Side-chain changes in a minibinder against a DUF2384 protein

The target was the DUF2384 domain-containing protein from Microvirga sp. VF16.

Target sequence: MEAFTEAVAEAIAEHHRAGRSVYGTDADGDLCEFPPEGPLRKLSEVEVEIVLRVVDWAGSLEQAWAWYRRQALPGFGGLTADELVKHGRAEAVRSYLDRVGSGGFA

Starting binder sequence: MESKYERAVKIAKKVIEKAKNPDDFEELIEELLEAEDEVDLAFLRRFTFLLRGHFDLNPDIKDKPEYIAILKKLKSLIKKLQ

Co-folded model of the target and the binder:
């Protein structure tokens, strides 16, 4: 409920004008994506775990999410981390990240 | 009734709001971690995610060495527990 202050609202508006999502919580305390259009999306613990592992390399949460959704992982038949997690293969993503190191990516 | 995650979010917001001075931020994080009987992995990830999101929304502070150090400390705690 009180996840938004006036300062946060101004920053959200700026990101949304640029076509970028922002991230926070809903009234229940669940982590969510607040996209520039459409409804908020609840985030799973697995996707948060994986995104946090790459965010320093990516430079921002937005860039980490872009990697998560769009970057095909080598050796996984063109599948992204998002697709692997949705198919129940989160451990494959974790093993890949362990191999390339914390925050590293090829 | 307030959920465990709702309480964690409220504490994280207070830490961010109070820690406008870099010197206070590390003490507030330590107080938060000490106030929980046991800080679990889910809490650390949610707190780190929210804090990173706050820094991304505030470009003036996201690159300051003291804030980078706090995120690095939180990542170290997460790695220790996972």

All structures and outcomes here were predicted by computer, and none was measured in an assay.

1. The first variant changed binder glutamate 17 to arginine and arginine 46 to isoleucine. Glu17, in helix 1, had no lasting target contact, while Arg46, in helix 3, lay against target Leu31 and hydrogen-bonded to the backbone of target Gly29. The variant was inferior to the starting design by the score. It could not be placed reliably on the target, so the loss of that bond was only a possible cause.

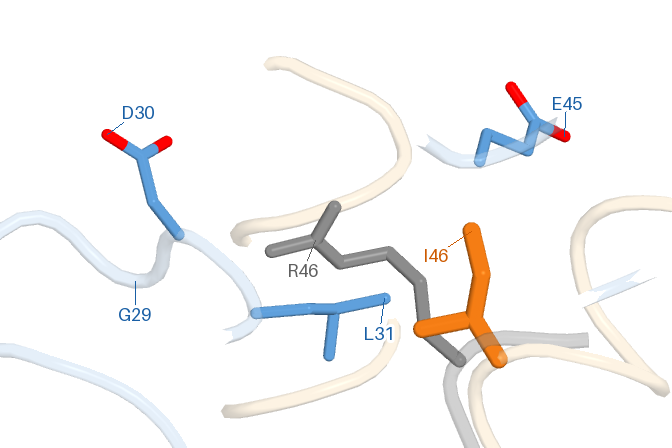
Binder arginine 46 to isoleucine near target Gly29 and Leu31, with the old side chain gray, the new one orange and target residues blue. These views use one predicted model apiece and draw its polar contacts as dashes; some don't hold up in repeat predictions, and the text doesn't count them.

2. Binder phenylalanine 49 was changed to histidine and lysine 75 to tyrosine. Phe49, in helix 3, sat among target Tyr23, Leu31, Leu43, Val48, Leu52, Leu61 and Trp65, and Lys75, in helix 4, formed a salt bridge with target Asp56. A large predicted loss followed. No dependable binding mode emerged; polar histidine probably suited the hydrophobic pocket poorly, though removing the lysine's charge may also have mattered.

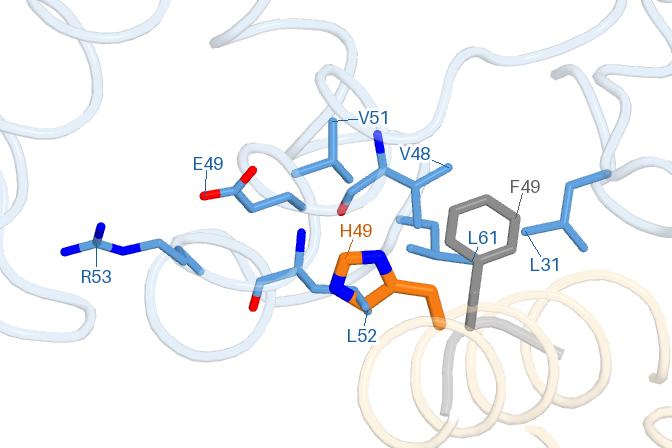
Binder phenylalanine 49 to histidine, overlaid on the earlier pose near target Leu31, Val48, Leu52 and Leu61.

3. In binder helix 3, threonine 48 was changed to valine and aspartate 56 to histidine. Thr48 had touched target Leu52, while Asp56 had met target Ser60 and hydrogen-bonded to the backbone of target Leu61. This variant badly underperformed the starting design in silico. Its placement was uncertain, but histidine may have been a poor substitute for a carboxylate accepting a backbone hydrogen bond.

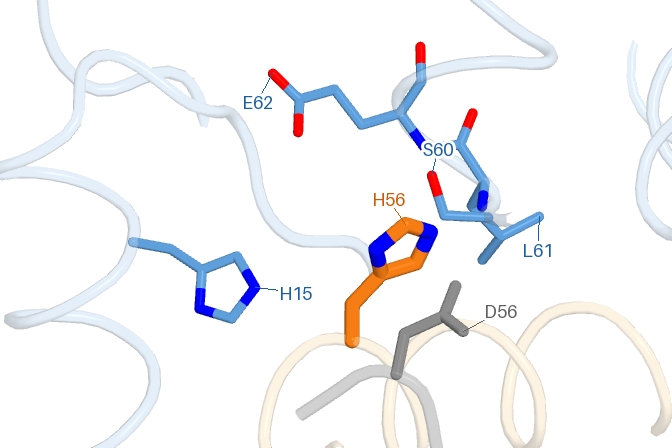
Binder aspartate 56 to histidine, overlaid on the earlier pose near target Ser60 and Leu61.

4. The next variant changed binder glutamate 6 to lysine and aspartate 56 to glutamate. Glu6, in helix 1, had grazed target Ala27, and Asp56 had bonded to the backbone of target Leu61. The modelled interface improved, and this variant became the current lead. Lys6 brushed target Asp28, while Glu56 kept the bond and rested against both target Ser60 and Leu61. The longer acid's reach or a positive charge near target Asp28 could have helped.

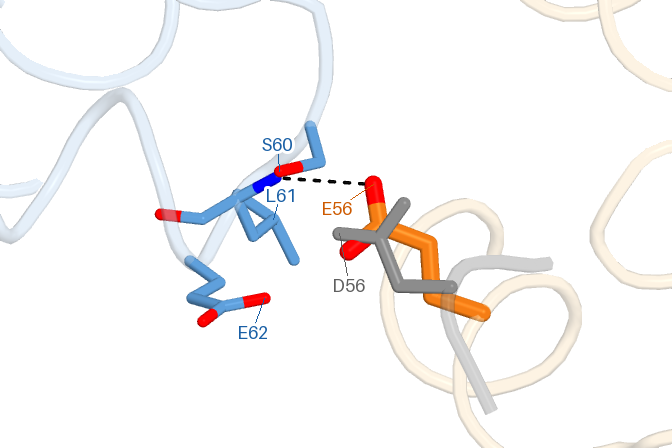
Binder aspartate 56 to glutamate beside target Ser60, Leu61 and Glu62.

5. Binder helix 3 received three changes: arginine 46 to lysine, glycine 53 to leucine and leucine 57 to tyrosine. Arg46 had contacted target Leu31, Gly53 had skimmed target Leu61, and Leu57 had lightly touched target Ala11, Ile12 and Val22. The variant was about level with the current lead by the score and was not kept. Lys46 added a salt bridge to target Glu45, Leu53 met target Tyr23 and Leu61, and Tyr57 hydrogen-bonded to the backbone of target Tyr23. These added contacts did not explain the lack of gain.

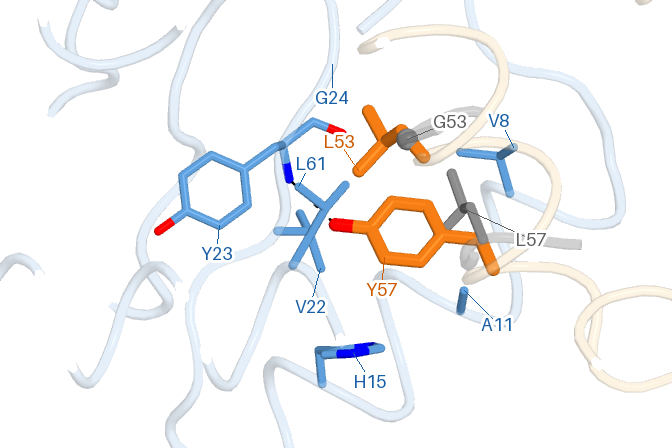
Binder leucine 57 to tyrosine and glycine 53 to leucine near target Val22, Tyr23 and Leu61.

6. Binder arginine 45 was changed to proline and phenylalanine 49 to valine. Arg45 had lain along target Glu49 and Leu52, and Phe49 had filled the hydrophobic pocket. By the score, the result was far inferior to the current lead. The complex could not be modelled with confidence. Proline probably disturbed helix 3, and valine was likely too small for the pocket.

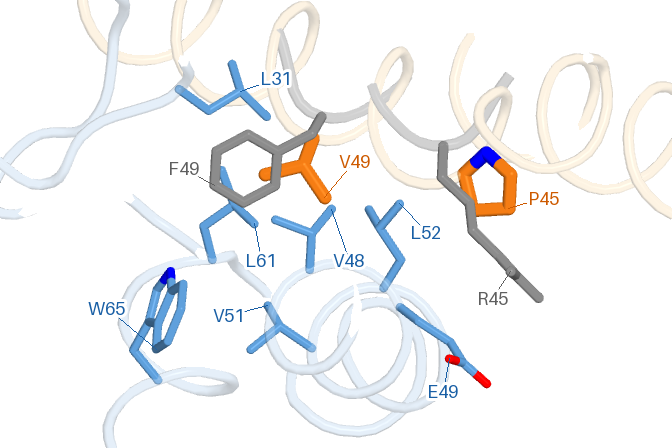
Binder phenylalanine 49 to valine and arginine 45 to proline, overlaid on the earlier pose near target Glu49, Leu52 and Trp65.

7. This variant changed binder lysine 18 to histidine and glycine 53 to serine. Lys18, in helix 1, had no persistent target contact, and Gly53 only just reached target Leu61. The pair brought a predicted gain and was carried forward in the current lead. His18 stayed off the interface, while Ser53 lightly touched target Tyr23 and Leu61. Such faint contacts explained little, although replacing a flexible glycine may have steadied helix 3.

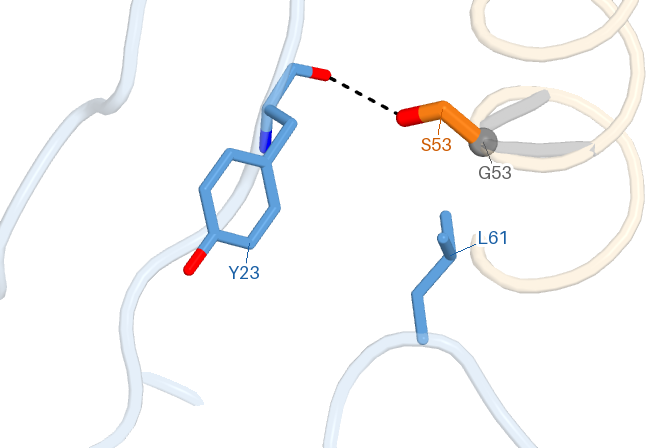
Binder glycine 53 to serine beside target Tyr23 and Leu61.

8. Binder valine 9 was changed to leucine, arginine 45 to isoleucine and phenylalanine 49 to valine. Val9, in helix 1, had touched target Thr25 and Gly29, Arg45 target Glu49 and Leu52, and Phe49 the whole pocket. The modelled interface deteriorated sharply. Leu9 lost target Thr25, and Ile45 added target Val48. Val49 reached only target Leu31, Val48 and Leu52, suggesting that an underfilled pocket contributed.

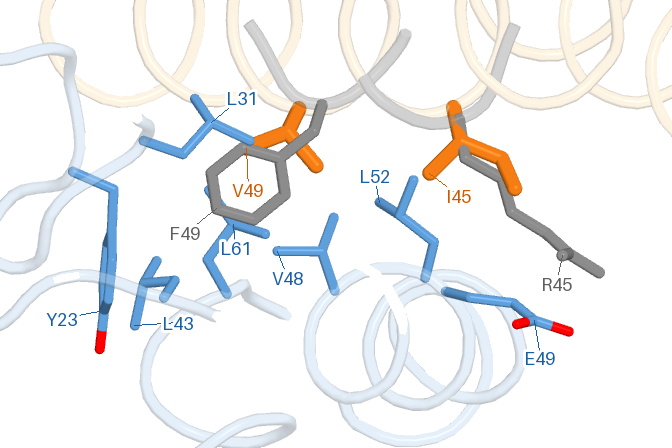
Binder phenylalanine 49 to valine and arginine 45 to isoleucine near target Leu31, Val48, Glu49 and Leu52.

9. The binder changes were glutamate 17 to glutamine, alanine 42 to isoleucine and arginine 52 to glutamine. Glu17 had no regular target partner. In helix 3, Ala42 had grazed target Glu45, while Arg52 had touched target Val55 and Leu61 and formed a salt bridge with target Asp56. The variant outperformed the current lead in silico and replaced it. Gln17 remained unengaged, Ile42 settled against target Glu45, and Gln52 kept the nonpolar contacts without the bridge. Fuller packing at position 42 may have helped, but no change was tested alone.

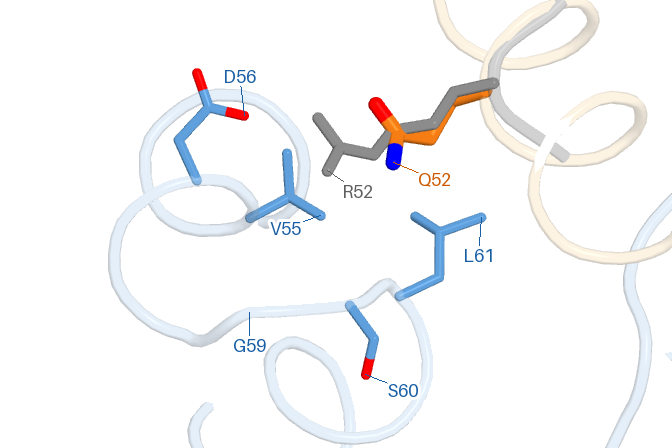
Binder arginine 52 to glutamine near target Val55, Asp56 and Leu61.

10. Binder lysine 13 was changed to aspartate and arginine 45 to lysine. Lys13, in helix 1, had hydrogen-bonded to target Thr25, while Arg45 had paired with target Glu49 and leaned on target Leu52. The predicted loss was large. Asp13 touched target Ala3 instead of Thr25, and Lys45 kept the salt bridge but lost target Leu52. Although binder Phe49 gained target Val51, the missing bond and packing probably counted for more.

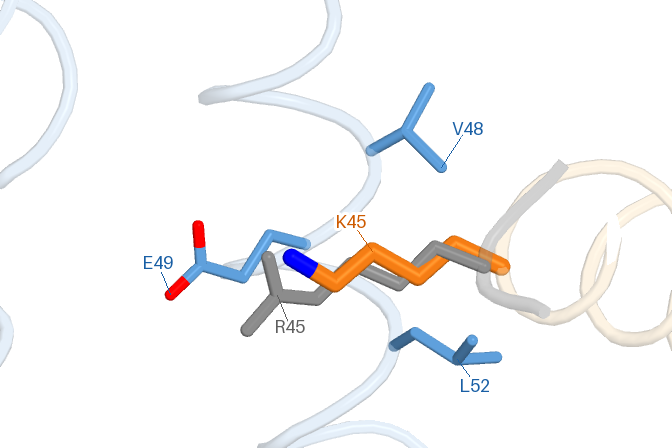
Binder arginine 45 to lysine beside target Val48, Glu49 and Leu52.

11. This variant changed binder arginine 45 to isoleucine and leucine 57 to isoleucine. Arg45 had engaged target Glu49 and Leu52, and Leu57 target Ala11, Ile12 and His15. It underperformed the current lead in silico. Ile57 added target Val22, but Ile45 traded target Leu52 for Val48 and gave up the salt bridge. Those losses, along with that of binder Lys13's bond to target Thr25, may have been responsible.

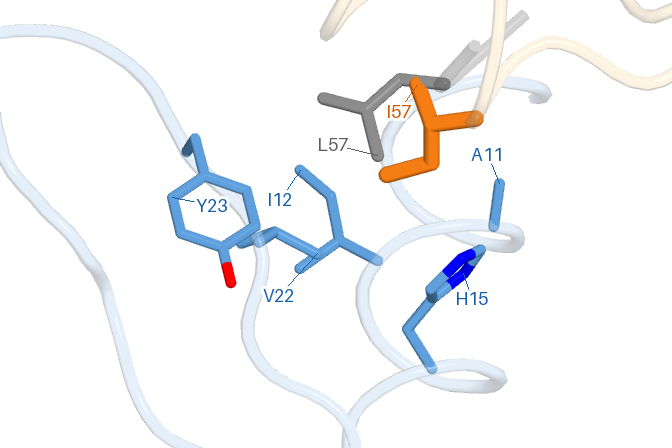
Binder leucine 57 to isoleucine near target Ala11, Ile12, His15 and Val22.

12. Binder lysine 13 was changed to aspartate and glutamate 31 to isoleucine. Lys13 had bonded to target Thr25, whereas Glu31, in helix 2, had no stable target contact. The variant was inferior by the score. Ile31 remained off the interface, Asp13 scarcely reached target Thr25, and binder Ser53 lost a hydrogen bond it made to the backbone of target Tyr23 in the current lead. New contacts from binder Arg46 to target Asp30 and binder Phe49 to target Val51 apparently did not compensate.

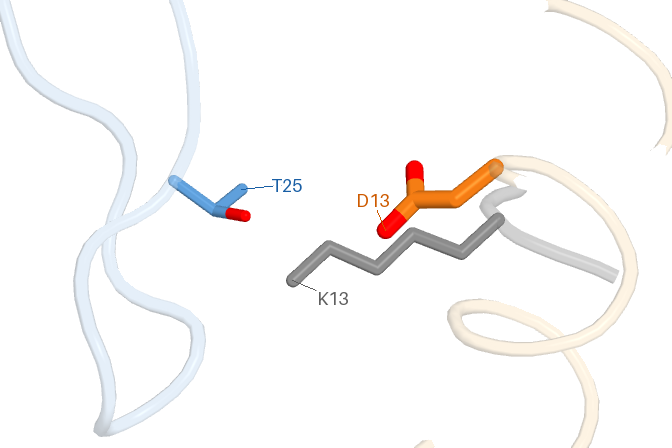
Binder lysine 13 to aspartate beside target Thr25.

13. The binder changes were serine 3 to arginine, lysine 13 to aspartate and leucine 57 to methionine. Ser3 lay in a loop with no regular target partner, Lys13 had held target Thr25, and Leu57 had touched target Ala11, Ile12 and His15. The modelled interface deteriorated. Neither Arg3 nor Asp13 engaged the target, and Met57 lay against target His15 and Val22. Binder Val9 and Leu50 also lost target Thr25, suggesting a looser fit along that loop despite new contacts with target Tyr23 and Asp30.

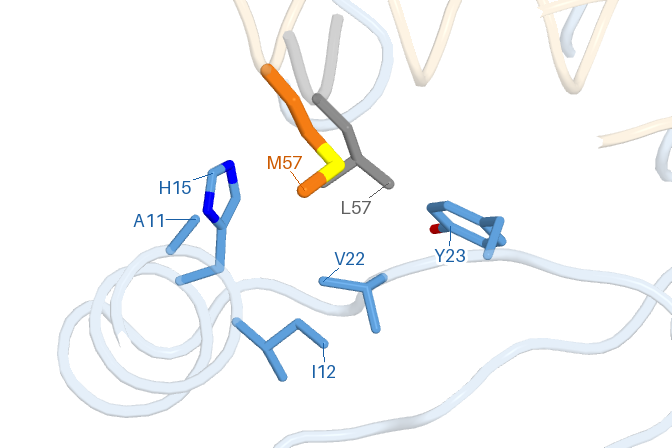
Binder leucine 57 to methionine near target Ala11, Ile12, His15 and Val22.

14. In binder helix 3, arginine 46 was changed to tyrosine, phenylalanine 49 to glutamate and leucine 50 to glycine. All three had touched target Leu31, with Phe49 filling the pocket and Leu50 also covering target Gly24 and Thr25. The variant underperformed in silico by a wide margin. No reliable arrangement was found, plausibly because a charge faced the hydrophobic pocket while glycine removed packing and weakened the helix.

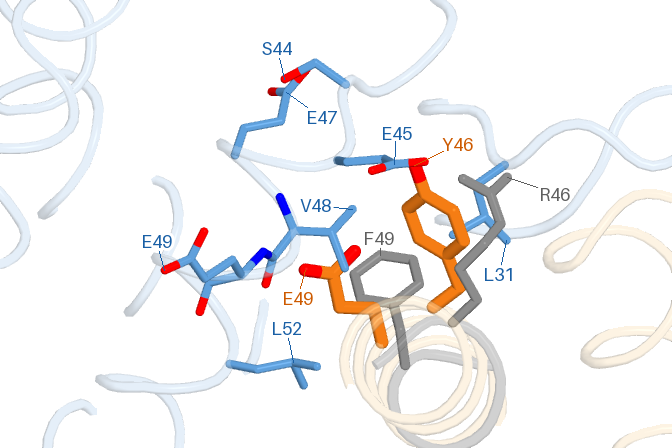
Binder phenylalanine 49 to glutamate and arginine 46 to tyrosine, overlaid on the earlier pose near target Leu31, Glu45, Val48 and Leu52.

15. Binder lysine 13 was changed to aspartate and leucine 57 to methionine, this time with Ser3 retained. Lys13 had bonded to target Thr25, and Leu57 had rested on target Ala11, Ile12 and His15. The outcome was a predicted loss. Asp13 made no lasting contact, Met57 exchanged target Ile12 for Val22, and binder Arg46 left target Leu31. Aspartate was probably too short to replace lysine, though it was never tested alone.

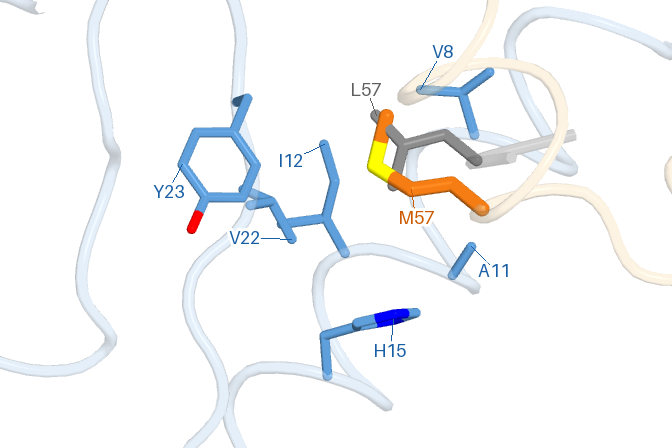
Binder leucine 57 to methionine among target Val8, Ala11, Ile12, His15 and Val22.

16. This variant changed binder isoleucine 16 to leucine in helix 1 and aspartate 24 to alanine in helix 2. Neither old residue had consistently touched the target. By the score, it was inferior to the current lead. Leu16 reached target Phe4, and binder Arg46 and Phe49 gained target Asp30 and Val51, respectively. However, binder Lys13 and Ser53 lost their hydrogen bonds to the target, perhaps through a small shift in the binder's seating.

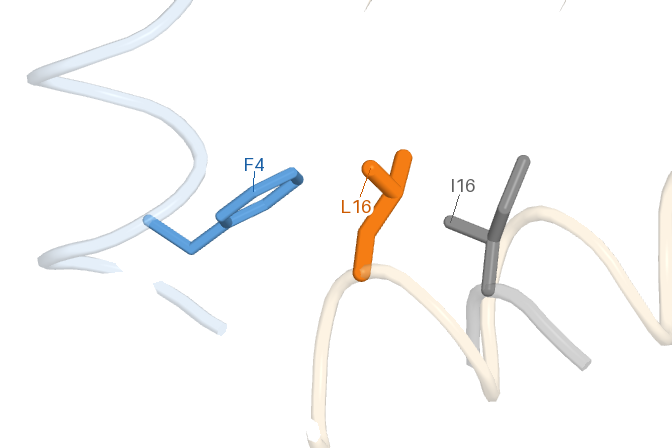
Binder isoleucine 16 to leucine beside target Phe4.

The best design was variant 9, which was far superior to the start by the score and had a confidently predicted interface. It carried Lys6 and Glu56 from variant 4, His18 and Ser53 from variant 7, and its own Gln17, Ile42 and Gln52.

Final binder sequence: MESKYKRAVKIAKKVIQHAKNPDDFEELIEELLEAEDEVDLIFLRRFTFLLQSHFELNPDIKDKPEYIAILKKLKSLIKKLQ

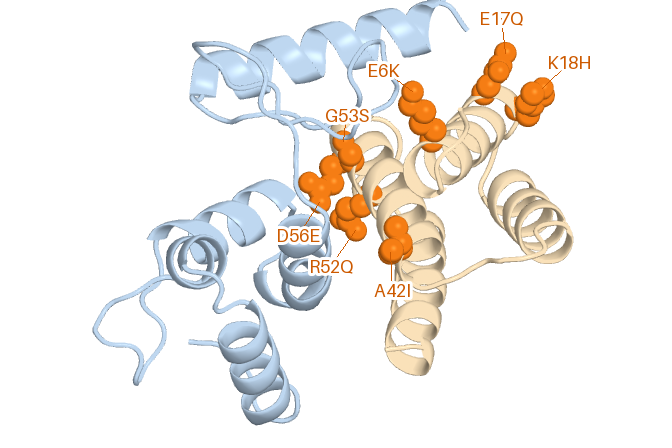
The final complex, with the target pale blue, the binder pale orange and side chains that differ from the start as orange spheres.

Against this target, the predictions favored an interface built on binder helix 3, with a large hydrophobic ring, Phe49, in the pocket lined by target Tyr23, Leu31, Leu52 and Trp65. Around it, the best binder used nonpolar side chains at positions 42, 50 and 57, and arginine at 45 to supply both a charge for target Glu49 and packing against target Leu52. Binder position 52 tolerated neutral glutamine, with Lys75 still paired to target Asp56.

The predictions also favored hydrogen bonds around this core: from a long lysine at binder position 13 to target Thr25, a small serine at 53 to the backbone of target Tyr23, and glutamate at 56 to the backbone of target Leu61. They disfavored variants with small or polar residues at binder position 49, replacements for Arg45, aspartate at 13, histidine at 56, or a new proline or glycine in helix 3. Because the changes always came in groups, each preference remained an inference.